The target was 50S ribosomal protein L29 from Thermogemmatispora.

Target sequence: MYESEIARLRKRLEDEYEAARRGLTGLAAGAAQHRFITARIRNMERCHKRLAQLVGEERATAIALEVWRAR

Starting antibody Fv, each chain numbered sequentially: VH: EVQLVQSGAEVKKPGSSVKVSCKASGGIFRDYAISWVRQAPGQGLEWMGGIYLRFNAPNYAQKFQGRVTITADESTSTAYMELSSLRSEDTAVYYCARRYMLPPYFQSWGQGTLVTVSS VL: NFMLTQPHSVSESPGKTVTISCTRSSGSTDPLTVYWYQQRPGSAPTTVIYRNTNRASGVPDRFSGSIDSSSNSASLTISGLKTEDEADYYCQSYDYDTLATVFGGGTKLTVL

Folding the sequences together gives this model.
Amino acid sequence: MYESEIARLRKRLEDEYEAARRGLTGLAAGAAQHRFITARIRNMERCHKRLAQLVGEERATAIALEVWRAR
Amino acid sequence: EVQLVQSGAEVKKPGSSVKVSCKASGGIFRDYAISWVRQAPGQGLEWMGGIYLRFNAPNYAQKFQGRVTITADESTSTAYMELSSLRSEDTAVYYCARRYMLPPYFQSWGQGTLVTVSS
Amino acid sequence: NFMLTQPHSVSESPGKTVTISCTRSSGSTDPLTVYWYQQRPGSAPTTVIYRNTNRASGVPDRFSGSIDSSSNSASLTISGLKTEDEADYYCQSYDYDTLATVFGGGTKLTVL
């Protein structure tokens, strides 16, 4: 029932994580980089919150770990 | 089996700085965020800031912005908190606490480090 | 940017039930999500409840969490009170806009 929403949220986590990685290497250190990285983390936190509602806390955390360990 | 072991108690003079360490064991260091939370004698818990280890990205409570620096060393699995321009009001037990990068709650806490600021 | 308000202290007799409230100040548009910690004298805090209602591993069934969205508040309920439950209890929430952790002021539970 929730599989397409789970897939969408996983994809969003992937995209936000990759943007954060690119911001660490592609932006000059400082306030602008910090704001950019913080925004990416905010979006990942909200995705995780929604995933936890659908699949439970432990599985939502496992999904997030899979996303960033693969990269 | 996650353990956070902090450096020992410190006595400091006003105007100086203190740097407290927090060595983490168990799990993969980069999977986590480390926060620093202090507790003055007889007082409640006060969040100072934290660091997202995978991004090496610190975030500070506004009250401590400009006085606190949070860093980490992945090779030693150790996080650090440095508080500068110490005042007597900074006398407290300083805890490190560990969570996954997501979700935002603390799964384990260090034993605490007493920092006493006196002249 | 919000605050969490808890009663300063509560007390109740062994075997009875106590409820500790945690009320978020106005201004947040995010649904309230609260975590609860227990701190015994001389010890670091330990997690009791995560994400409003979920007991942490090893926490007895007599601990329960709830949320009341209409009053912007959460509650920790401890039934069948034991003397070992005497501790300070903190609620915690999270500001998703600033990534800041927010603690309540803490509640001292005395078991008489």
């Amino acid at each position: 029932m929730y599989e397409s929403e789970i897939a969408r949220l996983r994809k969003r986590l992937e995209d936000e994580y990759e943007a954060a990685r690119r911001g660490l290497t592609g932006l000059a250190a400082g306030a602008a980089q910090h704001r950019f990285i913080t925004a990416r983390i905010r979006n990942m936190e909200r995705c995780h919150k929604r995933l936890a509602q659908l699949v439970g806390e432990e599985r939502a955390t496992a999904i997030a770990l899979e996303v960033w360990r693969a990269r | 089996e996650v353990q956070l072991v902090q450096s020992g108690a410190e006595v400091k003079k006003p105007g100086s700085s203190v740097k407290v360490s927090c060595k983490a064991s168990g799990g993969i260091f980069r999977d986590y965020a480390i926060s620093w939370v202090r507790q003055a004698p007889g007082q409640g818990l006060e969040w100072m800031g934290g660091i997202y280890l995978r991004f090496n990205a610190p975030n500070y409570a506004q009250k401590f912005q400009g006085r606190v620096t949070i860093t980490a060393d992945e090779s030693t699995s150790t996080a650090y908190m440095e508080l500068s321009s110490l005042r007597s009001e900074d006398t407290a037990v300083y805890y490190c606490a560990r969570r996954y990068m997501l979700p935002p709650y603390f799964q384990s806490w260090g034993q605490g480090t007493l920092v006493t600021v006196s002249s | 940017n919000f605050m969490l308000t808890q009663p300063h202290s509560v007390s109740e007799s062994p075997g009875k039930t106590v409820t500790i409230s945690c009320t978020r100040s106005s201004g947040s548009t995010d649904p309230l999500t609260v975590y609860w910690y227990q701190q015994r004298p001389g010890s670091a805090p330990t997690t009791v409840i995560y994400r409003n209602t979920n007991r942490a591993s090893g926490v007895p069934d007599r601990f329960s969490g709830s949320i009341d969205s209409s009053s912007n508040s959460a509650s920790l309920t401890i039934s069948g009170l034991k003397t070992e439950d005497e501790a300070d209890y903190y609620c915690q929430s999270y500001d998703y806009d600033t990534l800041a952790t927010v603690f309540g002021g803490g509640t001292k539970l005395t078991v008489l």

All structures and binding effects described here were predicted by computation, and none was measured in a laboratory.

## Design 1: heavy 54, light 96 and 99

Heavy R54->W + light Y96->E + light L99->A was predicted to bind worse than the starting antibody, which remained the template, the best design so far. In CDR-H2, heavy R54 had rested against target Y17 and W68, which tryptophan only grazed. In CDR-L3, light Y96 had packed against target E45, R46 and K49, whereas glutamate merely brushed R42 and R46. Alanine at light 99 lost leucine's contacts with target T38, I41 and R42. Packing thinned at all three sites, so no single swap could be blamed.

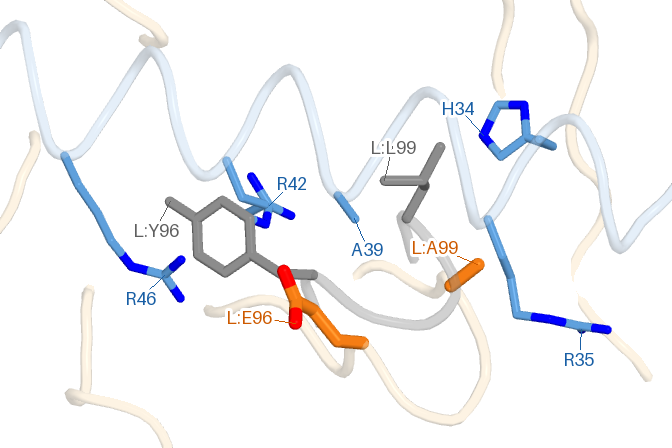
Light Y96->E and L99->A near target R42 and R46, with the old binder overlaid on the new pose, old side chains in gray, new ones in orange and target residues in blue. Throughout, dashed lines are the polar contacts of just the one model drawn; the text goes by what most predictions agree on, which may be fewer bonds.

## Design 2: light 96

Light Y96->K was predicted to weaken binding and was dropped. Lysine gave up the tyrosine's packing and scarcely reached target R42, while light D30 lost its salt bridge to target R46. A flexible cation was probably a poor substitute for a ring lying between basic residues.

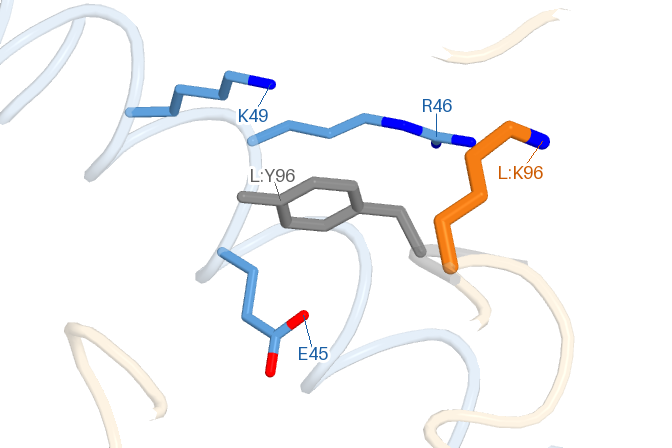
Light Y96->K beside target E45, R46 and K49.

## Design 3: heavy 55

Heavy F55->R, in CDR-H2, gave a better predicted binder and became the template. Phenylalanine had lain against target Y17, A20, L24, I41 and M44, whereas arginine sat near the like charge of target R21. Heavy R54 gained packing against the similarly charged target R69, and light D97 a backbone hydrogen bond to target H34, but heavy Y52 left target I41 and light D30 lost its salt bridge. These contacts did not readily explain the gain.

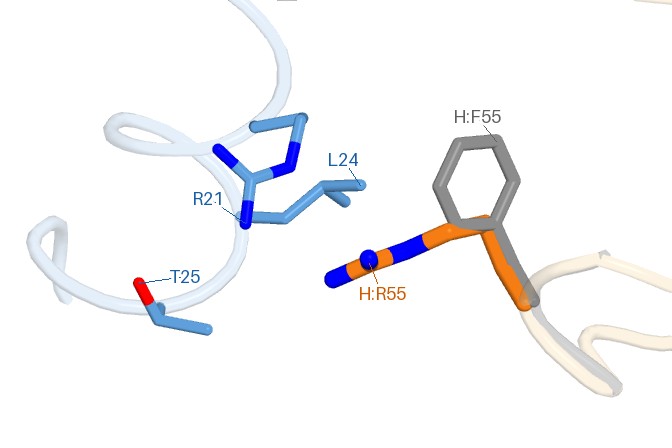
Heavy F55->R near target R21, L24 and T25, with the old binder overlaid on the new pose.

## Design 4: heavy 103

Heavy P103->S was predicted to diminish binding greatly, and the template stood. The CDR-H3 proline had packed against target H48 and E57. With serine, the antibody could not be placed reliably, so its contacts were unknown. Proline's rigidity may have supported the loop in this background.

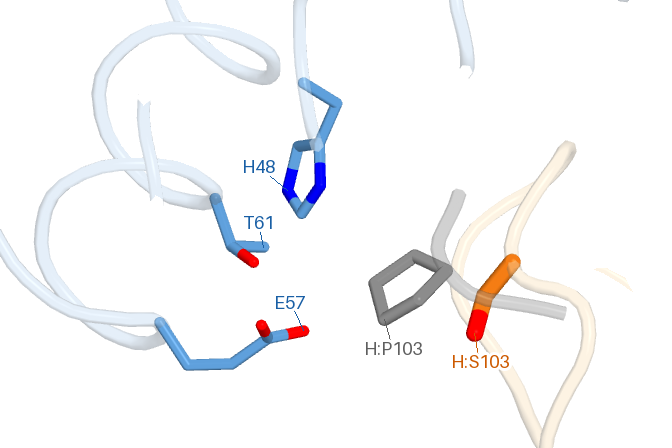
Heavy P103->S near target H48, E57 and T61, with the variant superimposed on the earlier pose.

## Design 5: heavy 57 and 103, light 94

Together, heavy A57->I + heavy P103->S + light Y94->R were predicted to boost binding, and all were carried forward. In CDR-H2, isoleucine reached the hydrophobic target L24 and I37, where alanine had made no lasting contact. Serine replaced proline's packing with a hydrogen bond to target E57. In CDR-L3, arginine formed a salt bridge with target E45, whereas the template's tyrosine had been disengaged.

The pose also shifted, bringing heavy Y52 onto target I41 and E45 and moving heavy R54 from target R69 to Y17. No swap could be credited alone, although the other two apparently made the serine acceptable.

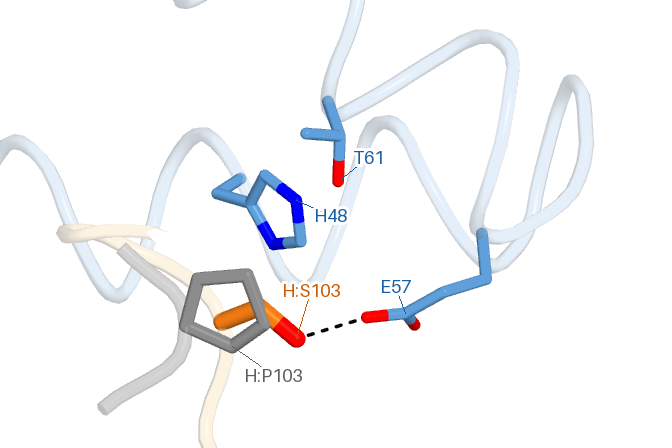
Heavy P103->S beside target H48, E57 and T61.

## Design 6: heavy 102

With heavy L102->V, the antibody was a poorer predicted binder, so leucine stayed in CDR-H3. Both side chains contacted target M44, E45, H48 and W68, and valine added a backbone hydrogen bond to H48. The contacts therefore left the loss unexplained, though the shorter valine may have filled the site less snugly.

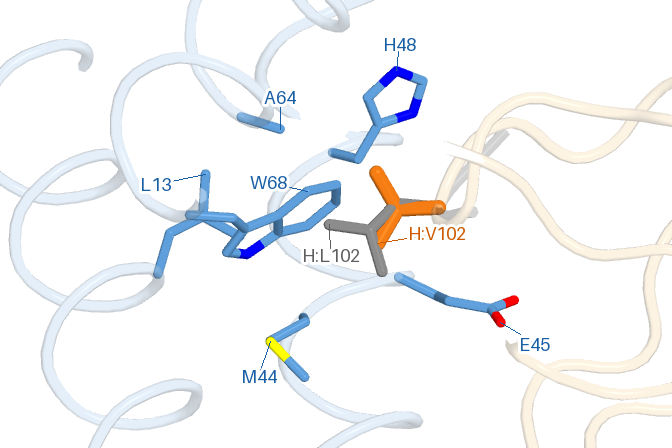
Heavy L102->V among target L13, M44, E45, H48, A64 and W68.

## Design 7: heavy 55

The reversion heavy R55->F was predicted to strengthen binding and entered the template. Arginine had touched target L24 while lying near the positive R21. Phenylalanine instead settled against target Y17, A20, I37, I41 and M44, a largely nonpolar patch suited to an aromatic ring. Heavy I57 also gained contact with target H34, and light Y50 with target E58. Since the opposite swap had been favored in design 3, the preference probably depended on the pose or on neighbors such as heavy I57.

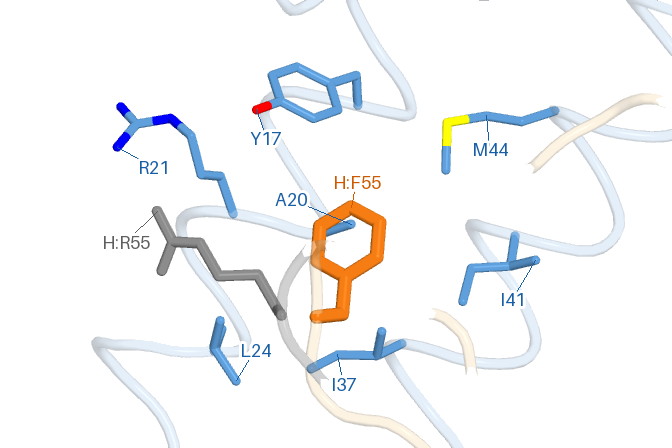
Heavy R55->F among target Y17, A20, R21, L24, I37, I41 and M44.

## Design 8: heavy 28

Heavy I28->E left predicted binding essentially unchanged and was not adopted. Both residues at this CDR-H1 position only skimmed target R69, and glutamate formed no salt bridge, suggesting a site too peripheral to matter much.

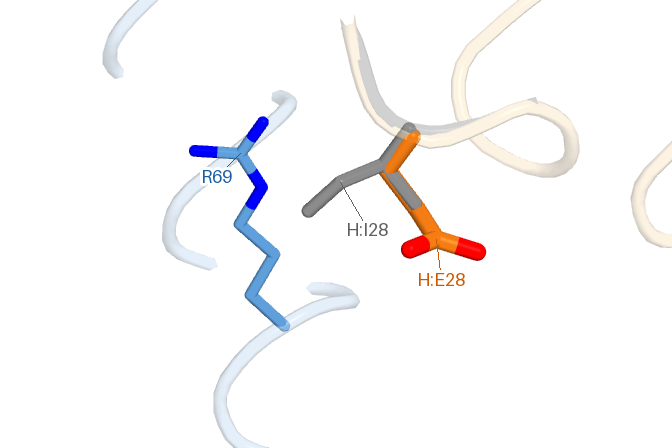
Heavy I28->E near target R69.

## Design 9: heavy 31, 54 and 107

Heavy D31->N + heavy R54->M + heavy Q107->D was predicted to bind about as well as the template, which was kept. In CDR-H1, asparagine lost aspartate's salt bridge to target R69 but retained L65 and reached W68. Methionine lay against target Y17 and W68 as arginine had, suggesting that a long, flexible side chain mattered more than charge there. Neither residue at heavy 107 engaged the target, while light R51 gained packing against target E57. Gains and losses may have cancelled.

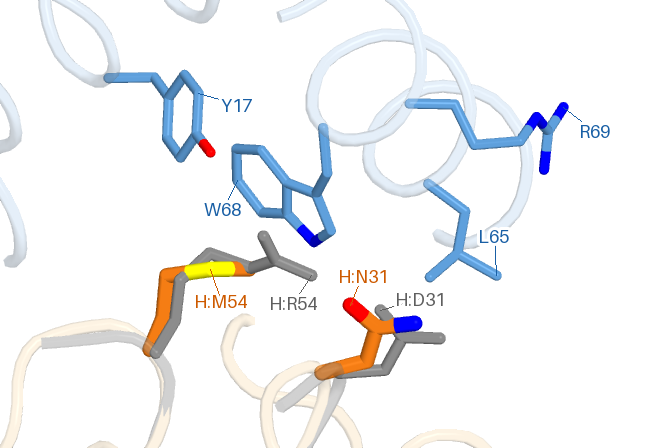
Heavy R54->M and D31->N with target Y17, L65, W68 and R69.

## Design 10: light 96

Light Y96->L was predicted neither to boost nor to diminish binding, and tyrosine was retained. Leucine preserved both the backbone hydrogen bond to target R42 and the packing against E45, R46 and K49, and light Y35 gained a hydrogen bond to target E57. Set beside the lysine result, this suggested that the site needed hydrophobic bulk, aromatic or otherwise.

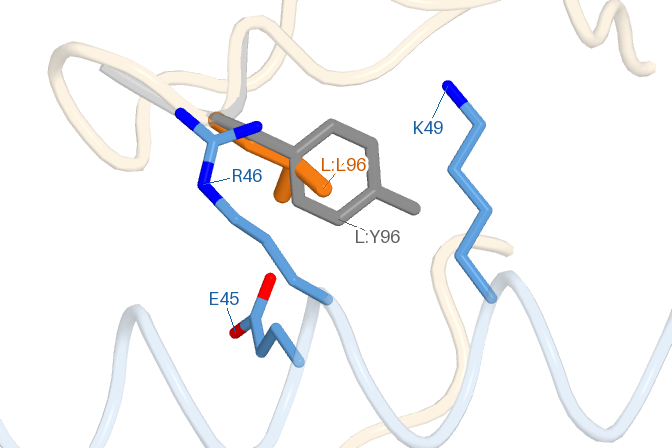
Light Y96->L beside target E45, R46 and K49.

## Design 11: heavy 103

Heavy S103->D produced a comparable predicted binder and was not carried forward. In place of serine's hydrogen bond to target E57, aspartate bonded to T61 and packed against H48 and E57. Light Y35 also engaged target E57, and light P31 packed against target K49. Repulsion between the aspartate and target E57 may have offset these additions.

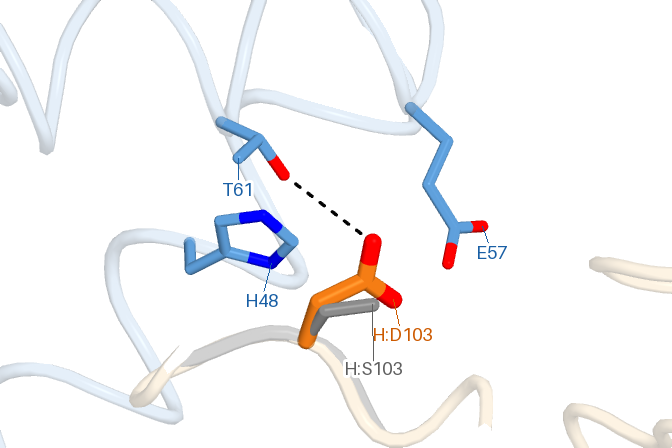
Heavy S103->D beside target H48, E57 and T61.

## Design 12: heavy 107, light 29 and 94

Predicted binding held steady with heavy Q107->V + light T29->D + light R94->Y, leaving the template in place. The first two positions made no stable target contact before or after. Tyrosine exchanged arginine's salt bridge with target E45 for a hydrogen bond and packing. Light D30 and R51 gained salt bridges to target K49 and E57, respectively, while light P31 and Y96 lost backbone hydrogen bonds, apparently an even trade.

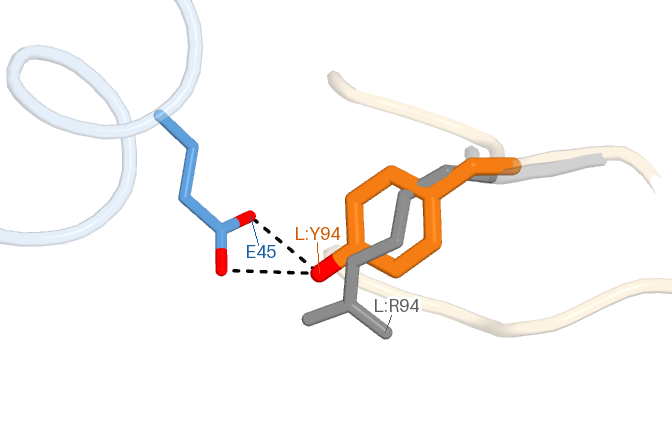
Light R94->Y beside target E45.

## Design 13: light 31

Light P31->Q, in CDR-L1, made little difference to predicted binding and was set aside. Glutamine kept the backbone hydrogen bond to target K49 and added a hydrogen bond to Q53. The loss of light D30's salt bridge to target R46 and light Y96's backbone bond to target R42 may have balanced this.

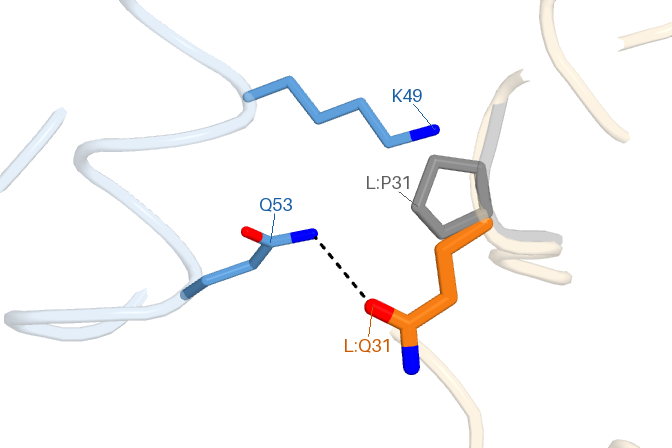
Light P31->Q near target K49 and Q53.

## Design 14: light 94

Light R94->H was predicted to bind much like the template, so arginine remained. Histidine replaced the salt bridge to target E45 with a hydrogen bond and packing, as tyrosine had. Heavy Y52 and I57 gained packing against target E45 and I41, respectively, while light Y96 lost its backbone bond. A hydrogen-bonding partner for target E45 thus seemed sufficient here.

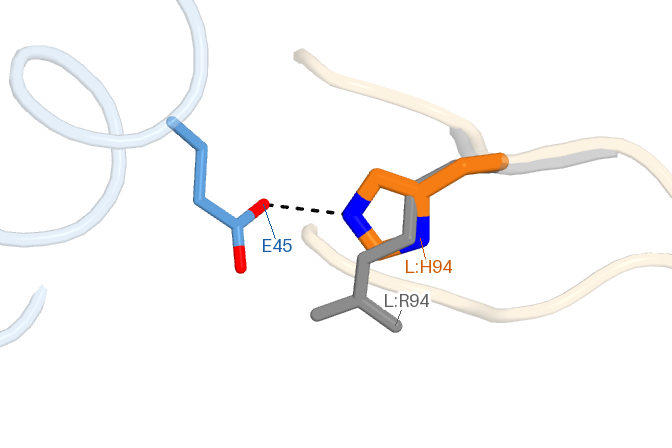
Light R94->H beside target E45.

## Design 15: heavy 101, light 96 and 99

Heavy M101->Y + light Y96->T + light L99->R was a far poorer predicted binder and was discarded. In CDR-H3, tyrosine extended methionine's contact with target W68 to A64 and L65. Threonine, however, hardly reached the surface that light Y96 had covered. Where light L99 had touched target R42 and E45, arginine lay against T38, I41 and R42 and formed a salt bridge with E45. Heavy R99 lost its own bridge to that glutamate, and light D30 switched from target R46 to K49. Lost bulk at light 96 and competition for target E45 were plausible causes, but neither was isolated.

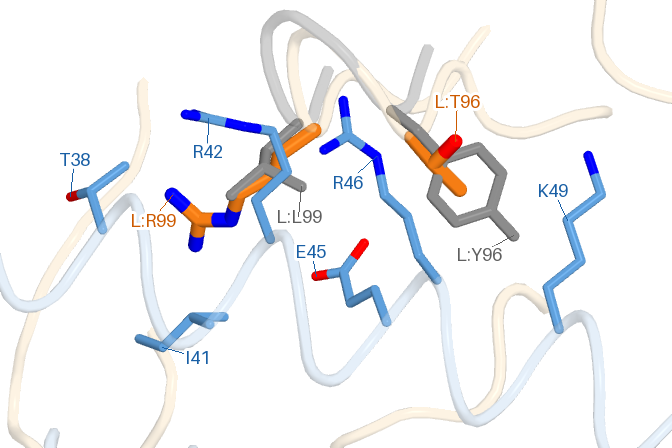
Light L99->R and Y96->T with target T38, I41, R42, E45, R46 and K49.

## The final design and the target's preferences

Design 7 was the best overall, with a confidently modelled interface, and was predicted to bind far better than the starting antibody. It differed from the start by heavy A57->I + heavy P103->S + light Y94->R.

Final sequence: VH: EVQLVQSGAEVKKPGSSVKVSCKASGGIFRDYAISWVRQAPGQGLEWMGGIYLRFNIPNYAQKFQGRVTITADESTSTAYMELSSLRSEDTAVYYCARRYMLSPYFQSWGQGTLVTVSS VL: NFMLTQPHSVSESPGKTVTISCTRSSGSTDPLTVYWYQQRPGSAPTTVIYRNTNRASGVPDRFSGSIDSSSNSASLTISGLKTEDEADYYCQSRDYDTLATVFGGGTKLTVL

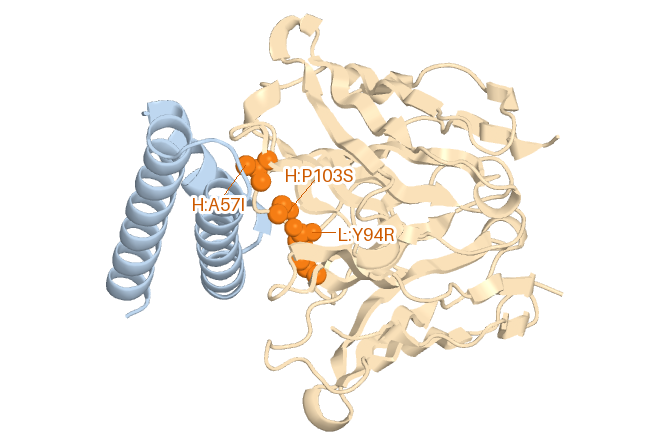
The final complex, with the target in pale blue, the binder in pale orange and side chains differing from the start as orange spheres.

The predictions favored substantial hydrophobic side chains against the target's helices. In the final pose, heavy F55 and I57 covered the patch around target Y17, I37 and I41, although the preference for phenylalanine depended on context. Heavy L102 fitted against target M44, H48 and W68, and a long, flexible residue at heavy 54 spanned target Y17 and W68. Light 96 called for tyrosine or leucine, even though its target neighbors were charged.

Among the polar contacts, target E45 paired with heavy R99 and with light 94, where arginine, histidine and tyrosine served comparably. Heavy 103 accepted serine or aspartate beside target E57, but serine was tolerated only alongside other swaps. The predictions disfavored shortening heavy L102 and placing lysine at light 96. Less certainly, because they came in combinations, they also disfavored glutamate or threonine at light 96, tryptophan at heavy 54, and alanine or arginine at light 99. Extra polar groups at the rim brought no predicted gain, whereas preserving the central packing appeared to matter more.